User: The target is a DUF2262 domain-containing protein: MARFNFTQDPEEPDLWAAENVPAGDGRPPIHVMIQTDGEEPDSGASKVVKGIIDNLDDHILAAAEFLLDNYSYEHCKKLGIEDDQLLQEETAEAMAEKAVLRALWLFDEDGDGYELWFTLPWDPVHTYDVEFEDGAPVSCSVND

The starting design is a 63-residue minibinder: RRSRASRRRIRERIFDRLKDIIFPPVIEEARARAERNPGGEKLYRMALDAYEEHQARRRRRRR

Where do they meet?

Model: All structures and outcomes here are computed predictions, and none comes from an experiment. The binder's first helix lies across target strands bearing L15, M33, W105 and W117, with its arginines near the target's acidic D9, E11 and E12. The second helix meets target P124 and V125 and the region around L79.

User: What does R57N, in the second helix, do?

Model: It ranks about level with the starting design, which stays. Binder R57 only grazes target D144, and asparagine finds no lasting partner, so there seems little to lose.

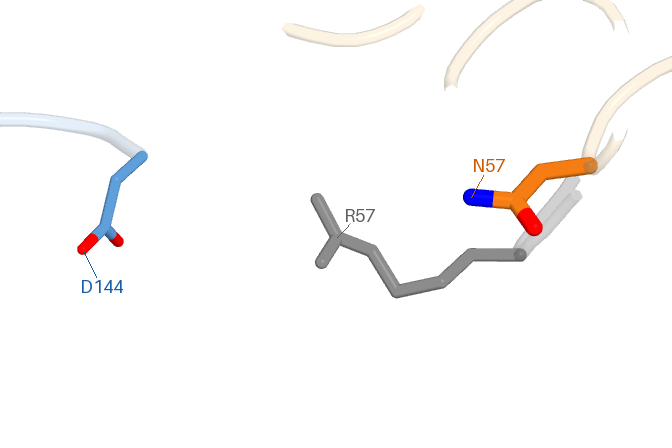
R57N near target D144, with the old side chain gray, the new one orange and the target's residues blue. In every panel, a dashed line is a polar contact in that particular model; a bond that most other predictions lack is treated as absent in the text.

User: And G39H, early in that helix?

Model: Predicted affinity is essentially unchanged, so glycine stays. It brushes target L79 and G80, and histidine adds only a faint touch on target K78.

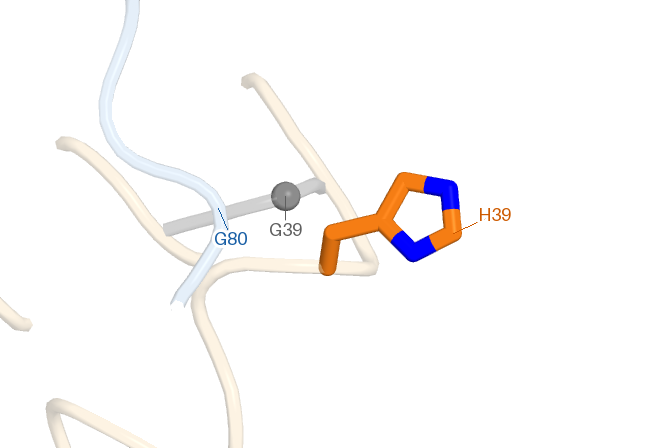
G39H beside target G80.

User: How about I10V, in the first helix?

Model: It is predicted to be tolerated, without a gain, and is not kept. Valine loses target D14 and L15 but still rests against E12, Q35 and W105, which apparently suffices.

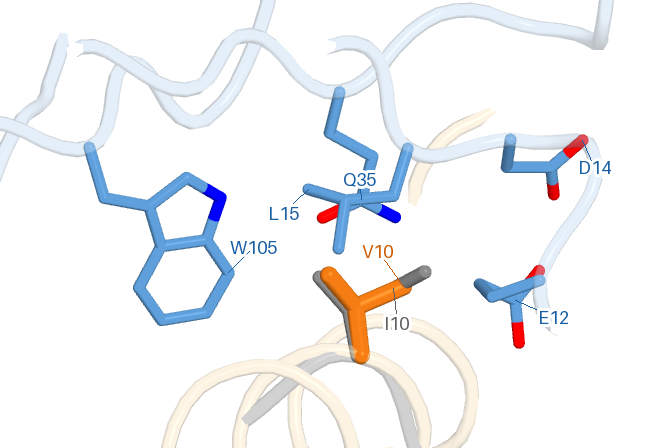
I10V with target E12, D14, L15, Q35 and W105.

User: What about I14V, one turn along?

Model: This candidate ranks higher and becomes the best design so far. Both side chains sit against target L15, M33, W105 and W117. Binder R17 and L18 now reach target M33, and binder K19 hydrogen-bonds to the backbone of target D144, though some packing elsewhere disappears. The smaller side chain may let the helix settle differently on the sheet.

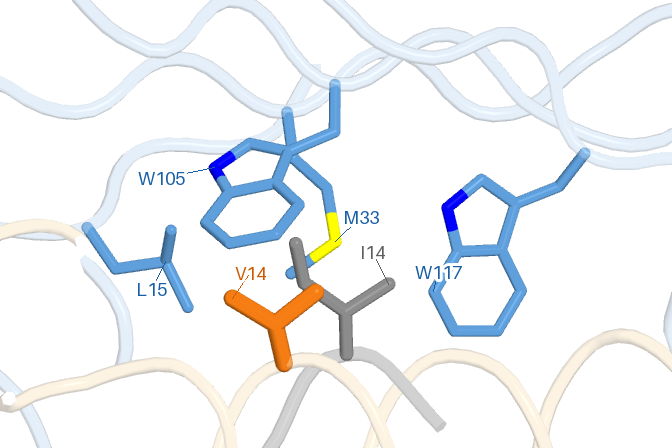
I14V among target L15, M33, W105 and W117.

User: With I14V carried forward, what does R57V do?

Model: The ranking hardly moves, so arginine stays. Like asparagine, valine gives up a marginal contact with target D144, suggesting that this second-helix position contributes little.

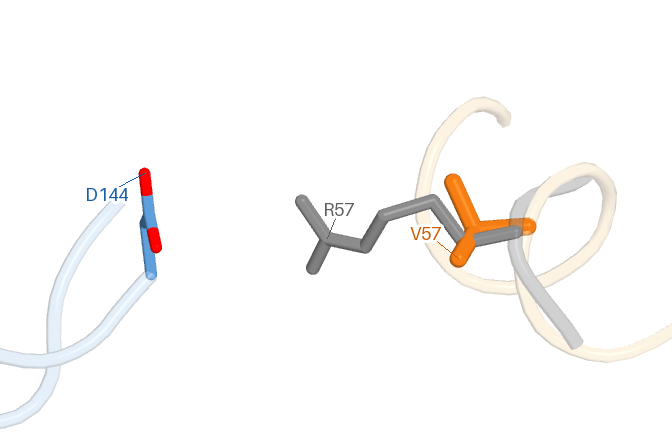
R57V near target D144.

User: How does V26Q, in the first helix, fare?

Model: It is expected to be a weaker binder and is dropped. Valine lies against target T119 and P124. Glutamine hydrogen-bonds to T119 but leaves the proline, and binder E29 loses its salt bridge to target R102. The new polar bond probably cannot repay those losses.

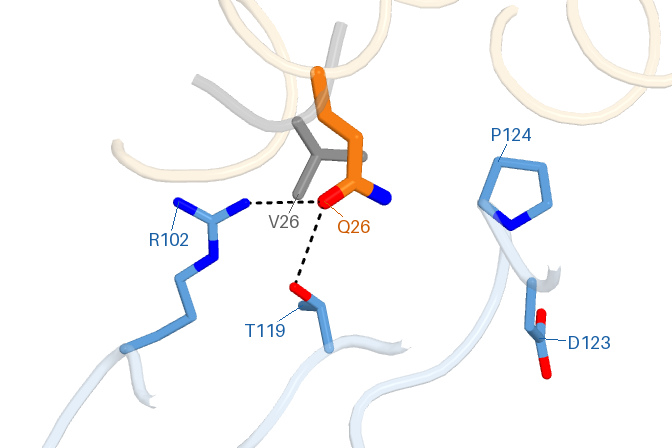
V26Q with target R102, T119, D123 and P124.

User: And A47R, midway along the second helix?

Model: Predicted affinity is far lower, so alanine stays. Its methyl group rests on target P124. Arginine keeps that contact and hydrogen-bonds to the backbone of target L120, but binder V26 loses target T119. A long, charged side chain may be hard to accommodate so close to the target loop.

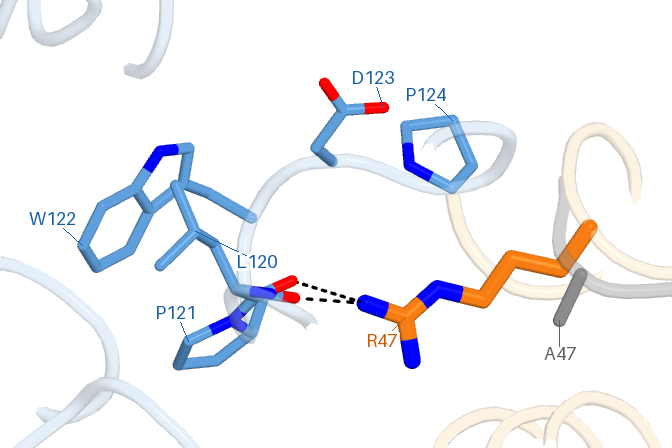
A47R beside the target stretch from L120 to P124.

User: What about its neighbour, with M46F?

Model: That candidate is inferior by the score and is set aside. Methionine fits against target P124 and V125, whereas phenylalanine only skims V125. A flexible chain seems to follow this surface better than a rigid ring.

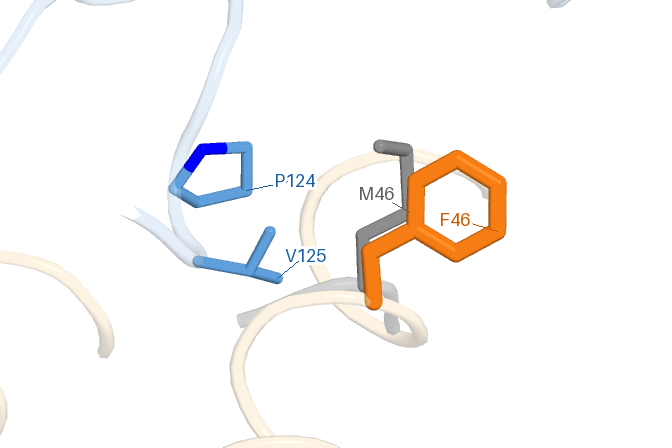
M46F with target P124 and V125.

User: What happens with K42R, a turn earlier?

Model: It ties roughly with the best design so far, and lysine stays. Lysine hydrogen-bonds to the backbone of target L79 and touches G80, while arginine leans on L79 instead. The charge is preserved, and the trade appears even.

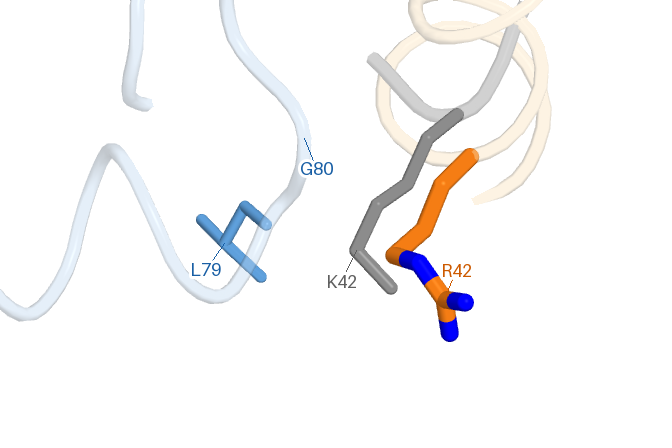
K42R next to target L79 and G80.

User: And F15I, in the first helix?

Model: The substitution is predicted to be neutral and is not adopted. Isoleucine loses target N143 but retains W117, so a nonaromatic hydrophobic group may be enough to cover that tryptophan.

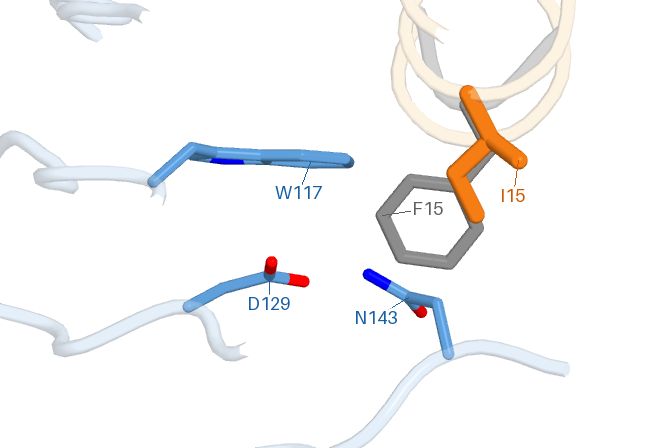
F15I with target W117, D129 and N143.

User: What does I10F do in the same helix?

Model: It is predicted to be advantageous, making I10F/I14V the best design so far. In the I14V design, isoleucine touches target E12 and Q35, while phenylalanine spans L15, Q35 and W105. The broad ring plausibly covers this largely hydrophobic patch more fully. Nearby salt bridges also shift, with binder R13 moving from target D9 to E12.

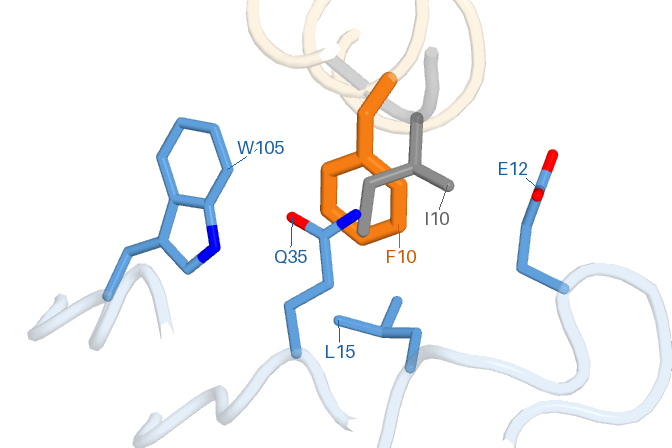
I10F among target E12, L15, Q35 and W105.

User: How does G39Y, in the second helix, compare with that?

Model: It ranks far lower and is discarded. Glycine here lightly touches target E82, D84 and Q85. Tyrosine presses against target G80, while binder K42 loses G80 and binder L43 loses target Q85. Since histidine is tolerated in the starting design, glycine does not look essential, but the larger tyrosine may displace its neighbours.

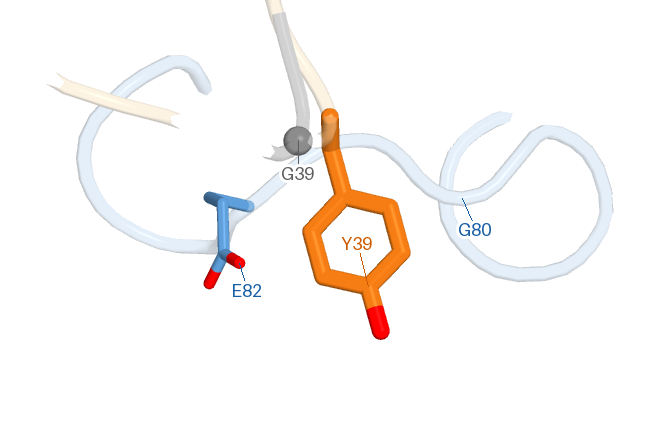
G39Y near target G80 and E82, with the old binder superimposed on the new pose.

User: What about R4A, near the start of the first helix?

Model: By the score the two are comparable, so arginine stays. It only just reaches target E131 and E133, and alanine makes no persistent contact. Those opposite charges seem too loosely paired to matter.

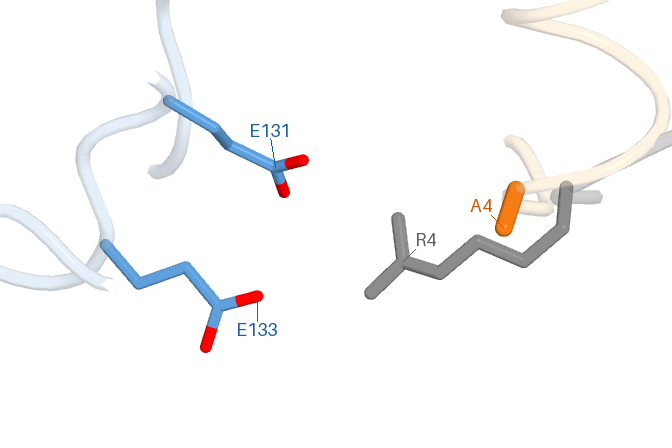
R4A near target E131 and E133.

User: And A47E, back in the second helix?

Model: This is predicted to be damaging and is not kept. Glutamate still touches target P124, but binder F23 and V26 both lose that proline. With either charge faring worse than alanine, the likely cause is bulk or the cost of burying a charge.

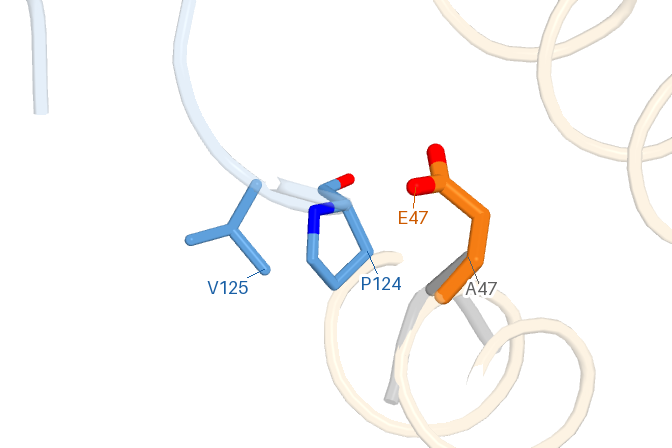
A47E with target P124 and V125.

User: What comes of K19Q, in the first helix?

Model: The candidate is expected to be a stronger binder, so K19Q joins the best design so far. Lysine's hydrogen bond to the backbone of target D144 disappears, and glutamine has no stable partner, so the local contacts do not explain the gain. It may be indirect, as binder V14 picks up target M33 and W105, and binder R7 also meets W105.

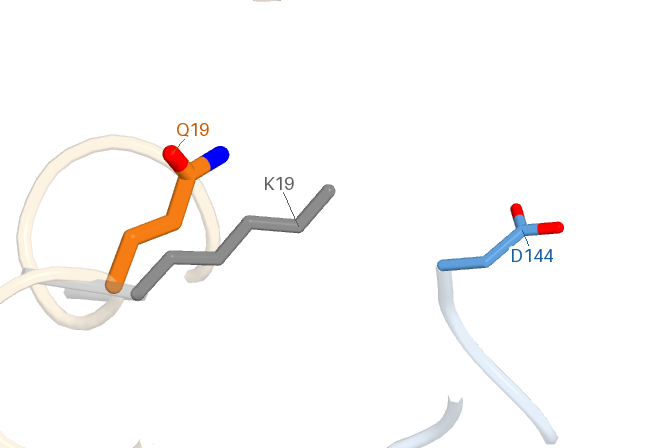
K19Q near target D144.

User: How about R17N, in the same helix?

Model: Predicted affinity is lower, and arginine stays. It lies along target D9, E11 and L15, forming salt bridges with both acids. The shorter, neutral asparagine manages only a hydrogen bond to D9, giving up both packing and charge pairing.

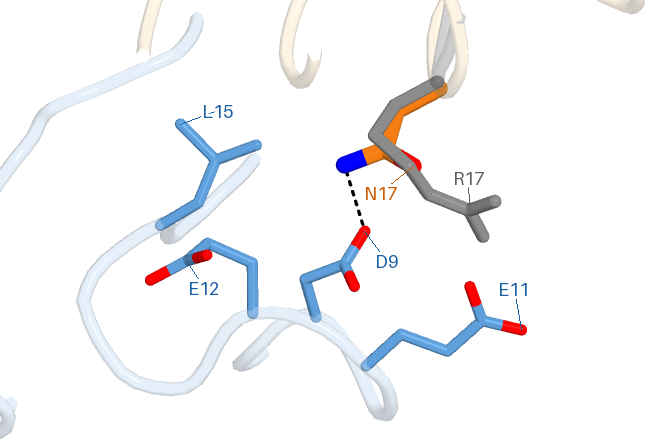
R17N with target D9, E11, E12 and L15.

User: And R17Y?

Model: It ranks about the same as the best design so far and is not carried forward. Tyrosine also lacks the salt bridges, but it rests against target D9, L15 and A17. Taken with R17N, this suggests that enough packing can stand in for the charge.

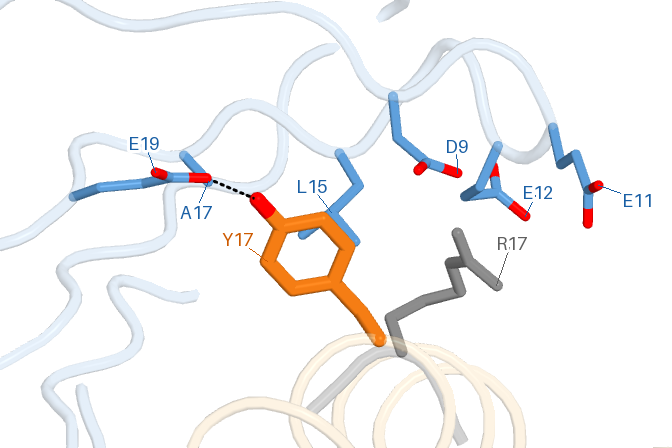
R17Y with target D9, E11, E12, L15, A17 and E19.

User: Which design comes out best overall?

Model: I10F/I14V/K19Q, which ranks far higher than the start and has a confidently predicted interface. Its sequence is: RRSRASRRRFRERVFDRLQDIIFPPVIEEARARAERNPGGEKLYRMALDAYEEHQARRRRRRR

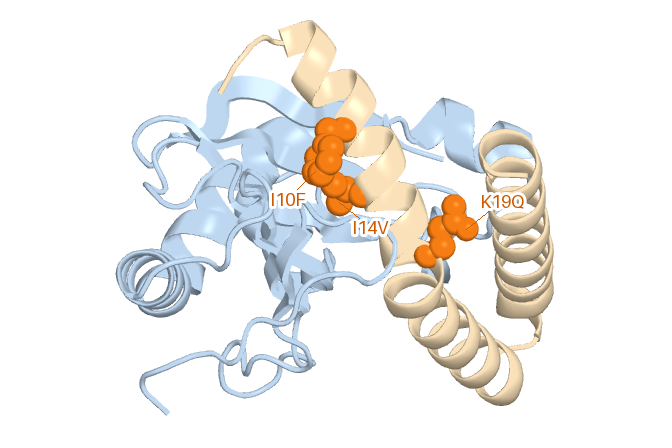
The final complex, with the target pale blue, the binder pale orange and the I10F/I14V/K19Q side chains as orange spheres.

User: What does this target want from a binder?

Model: The predictions favor a hydrophobic first-helix face, made of binder positions 10, 14, 15 and 18, over target L15, M33, W105 and W117. Size preferences differ along it. Phenylalanine is preferred to isoleucine at 10, valine is preferred to isoleucine at 14, and either phenylalanine or isoleucine serves at 15.

Around that face, binder R7, R11, R13 and R17 pair with target acids in the model. Binder position 17 appears to need reach, from arginine or tyrosine rather than asparagine. Glutamine is favored over lysine at 19, while 4 and 57 are indifferent to the substitutions tried.

Against target P124, the predictions favor compact or flexible nonpolar groups, as in binder V26, M46 and A47. They argue against glutamine at binder position 26, phenylalanine at 46, large charged residues at 47 and, beside target G80, tyrosine at 39. An added hydrogen bond is a poor guide when the surrounding packing suffers.